User: The target is a NUDIX hydrolase from Actinomycetes.

Target sequence: MTPHLRPSVRAIVLDENDRILLCRFDFPHPVVPEQSKAVWAAPGGGVEPGEDRLTALRRELREETGLAIVAEPPHVWHQEVVAADVAPGFDGVINDYFLVRTNHFQPRGELTDDQLAAENLAAFRWWQLSEIAAHRGPELFSPRDLTTPLTALLTVGTPDQPVQLGL

Starting nanobody sequence: EVQLVESGGGVVQPGRSLRLSCAASGFNIRNFFMHWVRQAPGKGLEWIGNILNPENIDYNPSLKSLVTISRDDSTNTLYLQMNSLRAEDTAIYYCARDPLLLLSGGLDYWGKGTLVTVSS

Predicted starting complex, target first:
């Protein structure tokens, strides 16, 4: 049986100096009360019923960051993960990543601070690739090995087919 | 289908060591945080620690001198080494998968557990 995976879209947002915009998501520790873990991930989210990927990507970027995109961005990475109950009614998720180049900006989207907190989104930061590669703090990146595919994008360019990612 | 099967439990004398195994199928453990959690009789869950890779292993501070978490990616197996076992280490020991890197909370798959009894 083929797993039923929930589609999600994410934007690899690069500024004119090749910094990547990431969101910090804070999650409670699954067993230890009052501890939390933080994960830096590209802005984005799930595709709603009846919504195509481009519509979802535009909506998520506008809501979270305020960034408006007009042209359809290149599809650069694809990630499938089987994970029961990560999304209700699904056997896992698909994350499709799209490359968006823009000028540097301060993220401020349509969501209020309370709405961002309800989505566990605690902060935004522009990261240099070298900062990600050198990071030794407790915070994690999603995908786990962000530096490898990001290095390839920055040095080789848009791939002919989306790169298949692990976690 | 995702499955986790713990083994290696049993009756052991105080002061001895024991290694528990967690055999995973349906996914690659190298791609997830994997946790060990235990539950002593009549108690709540106690987190032992987790591993994402050999350079990212975290332990419950109260247990970290007594336990070591490791994995073997070639056999898709998670391990818990426990040393200097005490009566209070009597518990059911579970392994569990954490989809944190999918931006999801909680532990989505658990094994059935393996019982460790530390008794004279």
């Amino acid at each position: 049986m083929t797993p039923h995976l929930r589609p999600s879209v994410r934007a690899i947002v690069l500024d004119e100096n090749d910094r990547i915009l990431l969101c910090r998501f804070d999650f409670p520790h699954p067993v230890v009360p009052e501890q939390s873990k933080a994960v830096w991930a590209a802005p984005g989210g799930g595709v709603e019923p009846g919504e195509d990927r481009l519509t979802a990507l535009r909506r998520e970027l506008r809501e979270e960051t305020g960034l408006a995109i007009v042209a359809e961005p290149p599809h650069v990475w694809h990630q499938e993960v089987v994970a029961a109950d990560v999304a209700p009614g699904f056997d896992g998720v698909i994350n499709d990543y799209f490359l968006v180049r823009t000028n540097h900006f301060q993220p401020r989207g349509e969501l209020t601070d309370d709405q961002l907190a309800a989505e566990n989104l605690a902060a935004f930061r522009w990261w240099q690739l070298s900062e990600i590669a050198a990071h030794r703090g407790p915070e994690l990146f999603s995908p786990r090995d962000l530096t490898t595919p990001l290095t390839a994008l920055l040095t080789v360019g848009t791939p002919d087919q989306p790169v298949q990612l692990g976690l | 289908e995702v499955q986790l099967v713990e083994s290696g439990g049993g009756v052991v004398q105080p002061g001895r060591s024991l290694r528990l195994s967690c055999a995973a199928s349906g996914f690659n453990i190298r791609n997830f945080f994997m946790h060990w959690v235990r539950q002593a009789p009549g108690k709540g869950l106690e987190w032992i620690g987790n591993i994402l890779n050999p350079e990212n292993i975290d332990y419950n501070p109260s247990l970290k001198s007594l336990v070591t978490i490791s994995r073997d990616d070639s056999t898709n197996t998670l391990y818990l080494q426990m040393n200097s076992l005490r009566a209070e280490d009597t518990a059911i020991y579970y392994c569990a998968r954490d989809p944190l890197l999918l931006l999801s909370g909680g532990l989505d798959y658990w094994g059935k557990g393996t019982l460790v009894t530390v008794s004279s």

All structures and effects on binding here are computed predictions, untested by experiment.

What happens with F32K, L103Y and L107Y together in the nanobody?

Model: This variant is predicted to destabilize the complex severely. In the starting CDR3, Leu103 rests against target Phe25, Phe27, Val39 and Ala41, and Leu107 against target Pro30, while CDR1's Phe32 has no steady partner. The variant cannot be placed reliably. Tyrosine may be too bulky or polar for those hydrophobic sites, but no single replacement can be blamed. The start remains the reference.

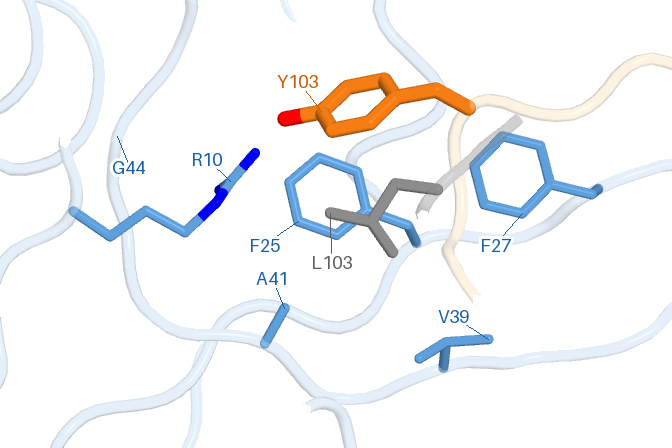
L103Y is overlaid on the earlier pose, with the old side chain gray, the new one orange, and target residues including Phe25, Phe27 and Val39 blue. Throughout, dashed lines are the polar contacts of just the one model drawn; only those that persist from model to model count as bonds in the text.

User: What about N31K, F32M and D98V?

Model: By the model, this variant is far less likely to bind, and it is dropped. Originally, Asn31 in CDR1 contacts target Leu167, Asp98 in CDR3 grazes target Pro30, and binder Phe32 makes no lasting contact. No dependable pose emerges afterward, so the cause stays unresolved.

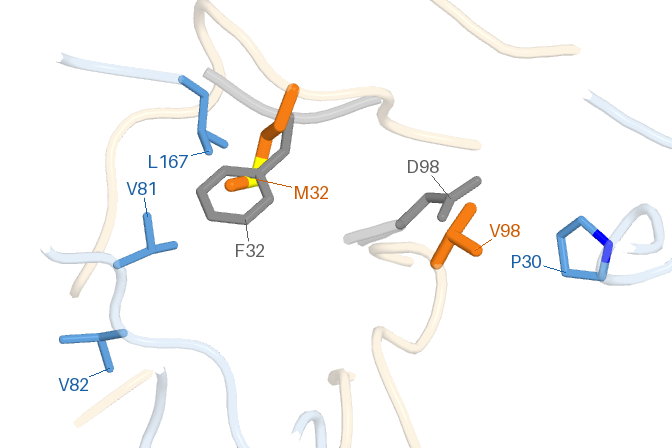
D98V and F32M are overlaid on the earlier pose near target Pro30, Val81, Val82 and Leu167.

User: And L103F alone?

Model: It underperforms in silico, so leucine stays. The leucine's fit against target Phe25, Phe27, Val39 and Ala41 gives way to an uncertain pose. Phenylalanine is also hydrophobic, which suggests that this patch is selective about shape.

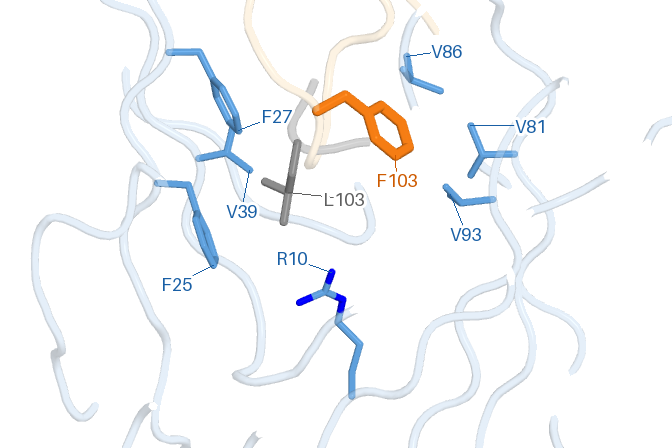
L103F is shown with target Phe25, Phe27, Val39 and Val86.

User: How does L100I in CDR3 fare?

Model: The predicted effect is positive, and this variant becomes the reference. Isoleucine keeps the leucine's contacts with target Phe27, Lys37 and Val39 and also reaches Leu140. The two side chains are the same size, but isoleucine branches closer to the backbone, which may suit this largely nonpolar surface or steady the loop.

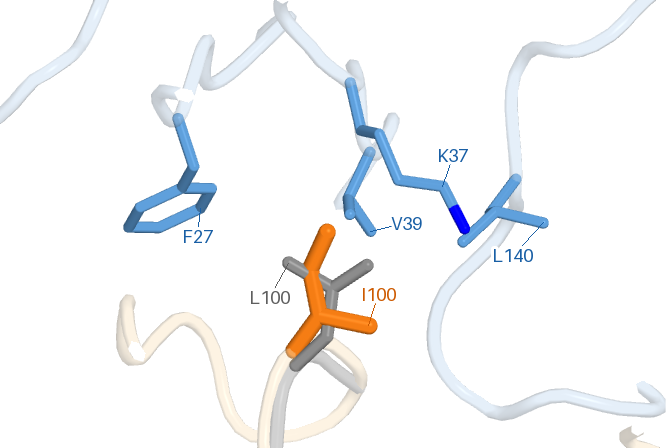
L100I appears among target Phe27, Lys37, Val39 and Leu140.

User: What does L101W do next door?

Model: It is predicted to destabilize the complex and is not kept. Binder Leu101 lies against target Leu140, Arg144 and Leu167, and its backbone hydrogen-bonds to target Ser142. Tryptophan preserves all of this except the Leu140 contact, so its broad ring may fit that spot less well.

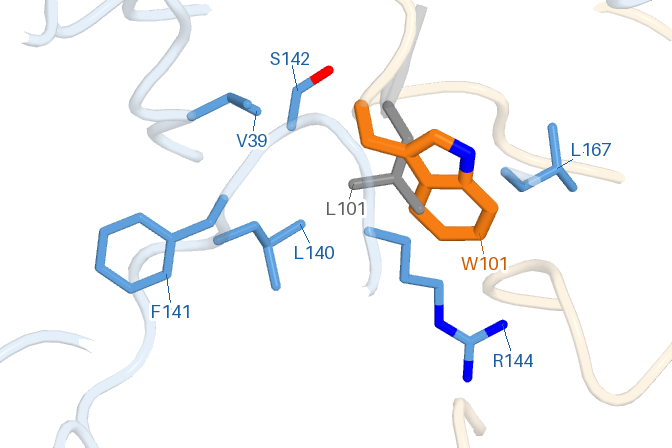
L101W is shown beside target Leu140, Ser142, Arg144 and Leu167.

User: Suppose N31L, N56R and S104R are combined.

Model: That variant outperforms the reference in silico and takes its place. In CDR2, Asn56 only brushes target Leu140, whereas Arg56 hydrogen-bonds to the backbone of target Pro138. In CDR3, Arg104 retains serine's contact with target Val86 and adds a hydrogen bond to the Asp85 backbone. Arginine's long side chain is well suited to reaching backbone carbonyls.

Some packing is lost. Binder Leu31 only skims target Arg144 and Leu167, binder Pro99 leaves target Val86, and binder Leu103 leaves target Phe27. The new bonds may outweigh this, but the credit belongs to the replacements as a group.

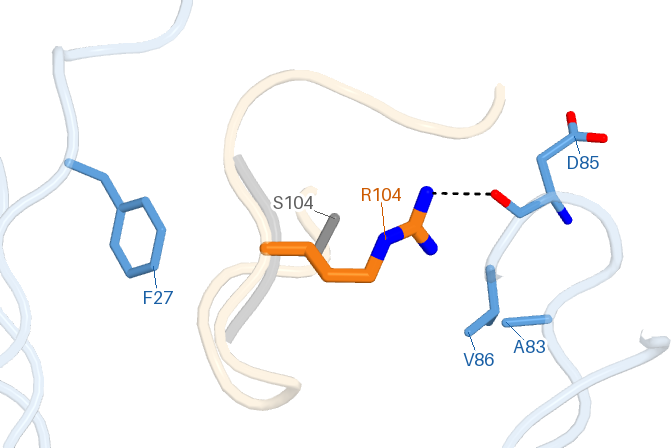
S104R is shown with target Phe27, Ala83, Asp85 and Val86.

User: What follows from R104N?

Model: The predicted effect is strongly negative, so Arg104 stays. Where arginine engages target Asp85 and Val86, the asparagine variant has no trustworthy placement. A short polar side chain may cover the valine poorly, though the uncertain structure cannot confirm that.

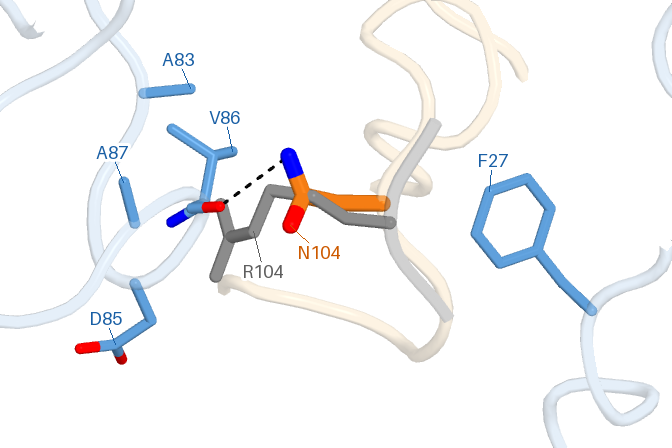
R104N appears near target Ala83, Asp85, Val86 and Ala87.

User: How about L103I?

Model: The model rates this variant much less likely to bind, and it is set aside. In the reference, Leu103 nestles against target Val39, Ala41 and Phe25; with isoleucine, the binding arrangement is unclear. Size and hydrophobicity hardly change, so the position of the branch probably matters.

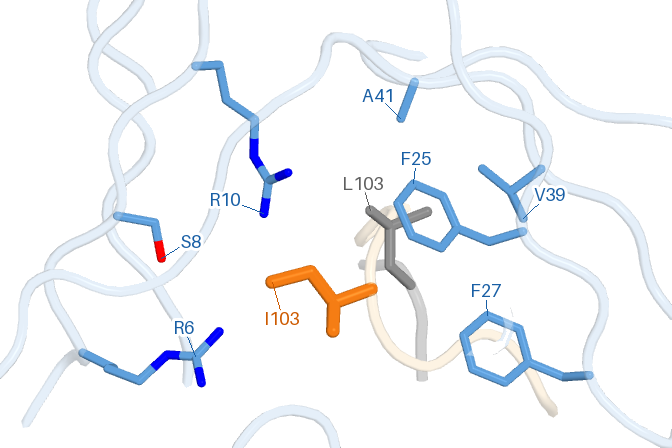
L103I is shown with target Phe25, Phe27, Val39 and Ala41.

User: What is the result of L101Y?

Model: The predicted effect is neutral, and the reference keeps Leu101. Tyrosine holds on to target Leu140 and Arg144 and adds packing with Ser142 and Leu167, but the backbone hydrogen bond to Ser142 disappears. These changes may cancel out. Unlike tryptophan, this ring preserves the Leu140 contact, which could be why it is tolerated.

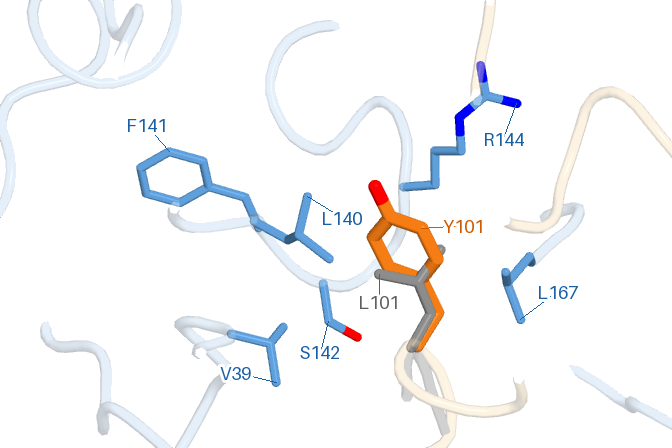
L101Y appears beside target Leu140, Ser142, Arg144 and Leu167.

User: And R97F, at the base of CDR3?

Model: It underperforms by a wide margin in silico and is discarded. Binder Arg97 lightly touches target Val82 and Ala83, whereas phenylalanine meets target Leu167 and the nanobody shifts. Target Arg144 trades its contacts with binder Arg30 and Leu52 for ones with Leu31 and Phe32. Binder Leu52 moves onto target Leu140, and framework Val37 loses target Val31. The rearrangement seems to cost more than the new contacts return.

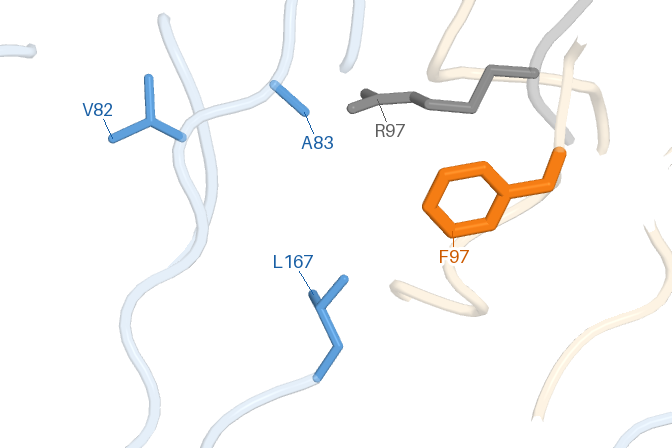
R97F is shown with target Val82, Ala83 and Leu167.

User: What does R104F bring?

Model: Predicted stability is essentially unchanged, so Arg104 is retained. Phenylalanine gives up the hydrogen bond to target Asp85 but contacts both Val86 and Val93. Nearby, binder Leu103 regains target Phe27, while binder Leu102 loses target Leu167. Taken with the asparagine result, this suggests that a large side chain covering Val86 matters more than that particular bond.

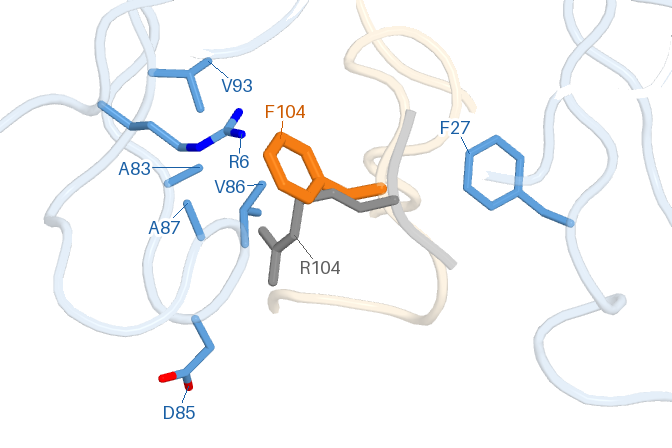
R104F appears among target Asp85, Val86 and Val93.

User: How does L103S compare?

Model: It is predicted to destabilize the complex greatly, and the reference stands. No convincing pose is found. Serine is small and polar, so it presumably cannot replace leucine's hydrophobic contact with target Phe25, Val39 and Ala41.

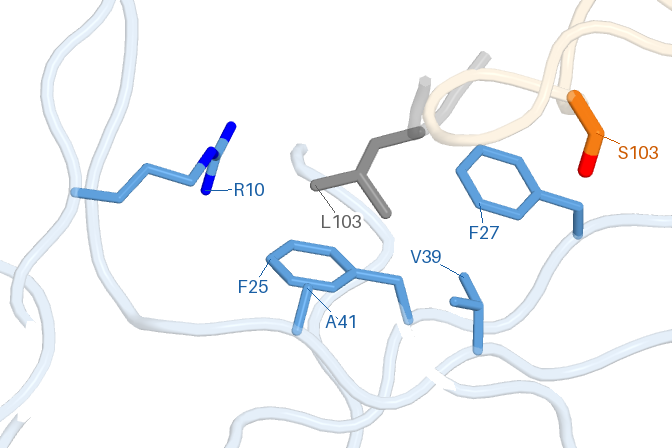
L103S is overlaid on the earlier pose beside target Phe25, Val39 and Ala41.

User: And L103G?

Model: The predicted effect is sharply negative, and leucine again stays. Glycine loses the packing with target Phe25, Val39 and Ala41 and merely grazes Phe27. Binder Leu101 also loses target Arg144, and binder Leu102 loses target Leu167. Removing the side chain probably leaves a gap and loosens the neighboring stretch of CDR3.

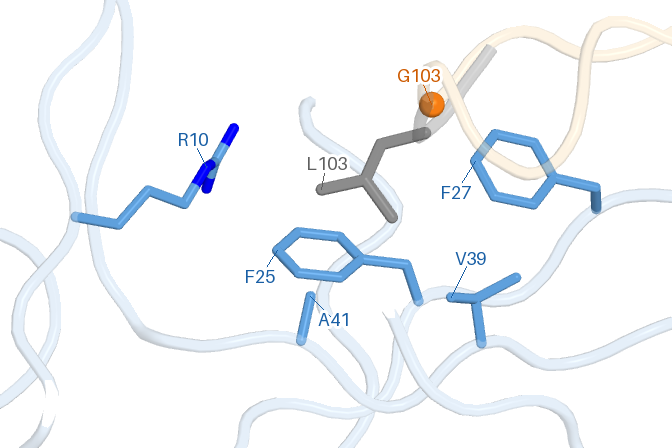
L103G is shown with target Phe25, Phe27, Val39 and Ala41.

User: What if I100L restores the original residue?

Model: That variant is far less likely to bind, by the model, so Ile100 is kept. In the current reference, isoleucine contacts target Phe27 and Lys37. Leucine touches both plus Val39, and binder Arg97 gains a hydrogen bond to the backbone of target Ala84. The contacts do not explain the drop, but both comparisons at this position favor isoleucine.

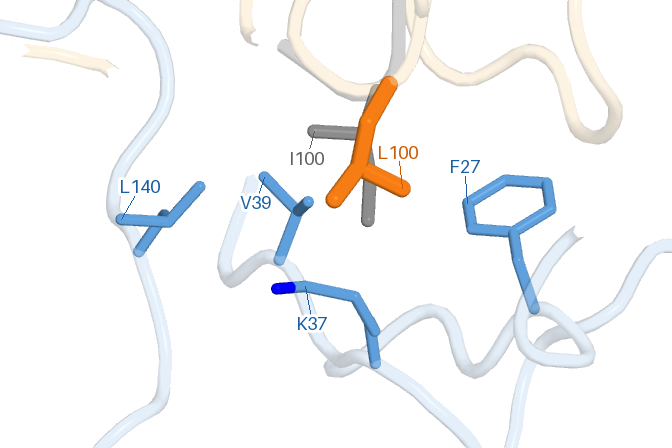
I100L appears among target Phe27, Lys37, Val39 and Leu140.

User: What about L31F in CDR1?

Model: It performs on a par with the reference in silico, and Leu31 remains. Leucine scarcely reaches target Arg144 and Leu167, while phenylalanine leans on Arg144 and Gly166. Binder Leu103 also picks up target Phe27, and binder Tyr109 picks up target Ala83. The extra contacts bring no evident predicted benefit.

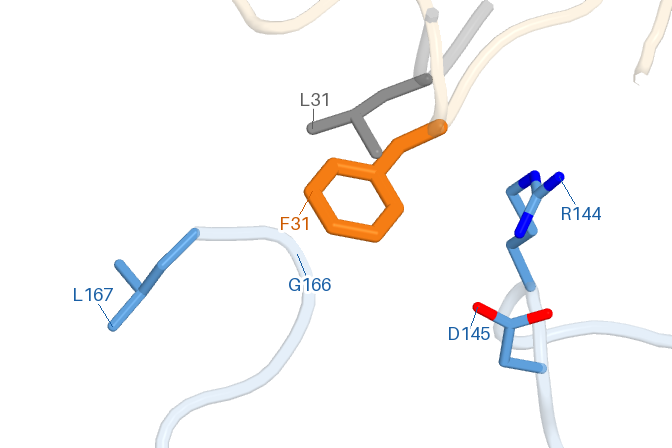
L31F is shown beside target Arg144, Gly166 and Leu167.

User: How does L102F in CDR3 turn out?

Model: It is predicted to stabilize the complex and becomes the reference. Leucine contacts target Val81 and Leu167, whereas phenylalanine spans Val81, Ala83, Val86 and Val93. CDR1 joins in, with Leu31 meeting target Val81 and Phe32 meeting target Ala83 and Val86. Framework Arg71 also no longer sits close to the like-charged target Arg144.

Binder Leu101 loses its backbone bond to target Ser142, and binder Leu103 loses target Ala41. Broader coverage of the valine-rich patch, perhaps helped by reduced repulsion, plausibly outweighs those losses.

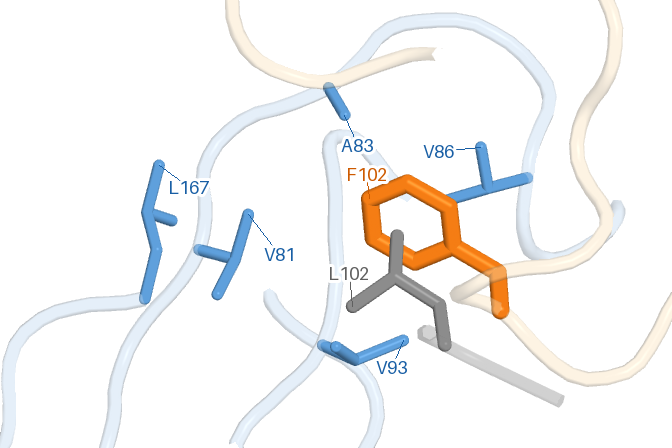
L102F appears with target Val81, Ala83, Val86, Val93 and Leu167.

User: Which design is best overall?

Model: The one carrying N31L, N56R, L100I, L102F and S104R. It far outperforms the start in silico, and its interface is modeled with confidence.

Its sequence is: EVQLVESGGGVVQPGRSLRLSCAASGFNIRLFFMHWVRQAPGKGLEWIGNILNPERIDYNPSLKSLVTISRDDSTNTLYLQMNSLRAEDTAIYYCARDPILFLRGGLDYWGKGTLVTVSS

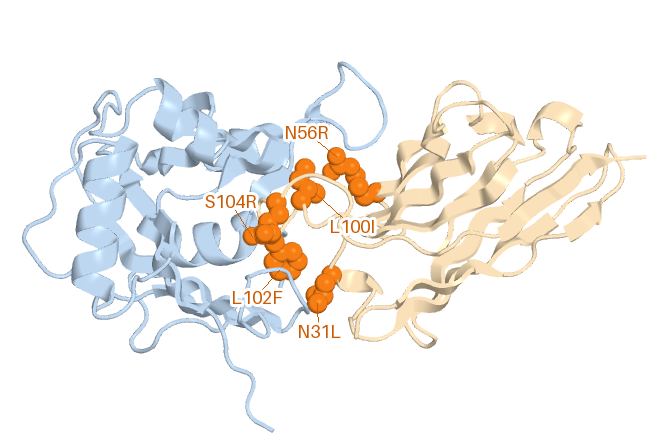
The whole final complex shows the target in pale blue and the binder in pale orange, with side chains that differ from the start as orange spheres.

User: What does this target want from a binder?

Model: The predictions favor a hydrophobic CDR3 with specific shapes: isoleucine at 100 against target Phe27, Lys37 and Val39, phenylalanine at 102 across target Val81, Ala83, Val86 and Val93, and leucine at 103 against target Phe25, Phe27 and Val39. Position 104 does best with a large side chain, arginine or phenylalanine, over target Val86. Position 101 accepts leucine or tyrosine, and position 31 leucine or phenylalanine.

Around this core, framework Val37 and Trp47 cover the target loop around Val31, and binder Phe33 meets target Leu140. Binder Arg30, Arg56, Arg97 and Tyr109 hydrogen-bond to target Arg144, Pro138, Ala84 and Asp85, respectively, and binder Asp98 forms a salt bridge with target Lys37, though the separate value of these contacts is unknown.

The predictions argue against exchanging binder Leu103 for anything smaller, aromatic or differently branched, and against leucine at 100, tryptophan at 101, asparagine at 104 and phenylalanine at 97.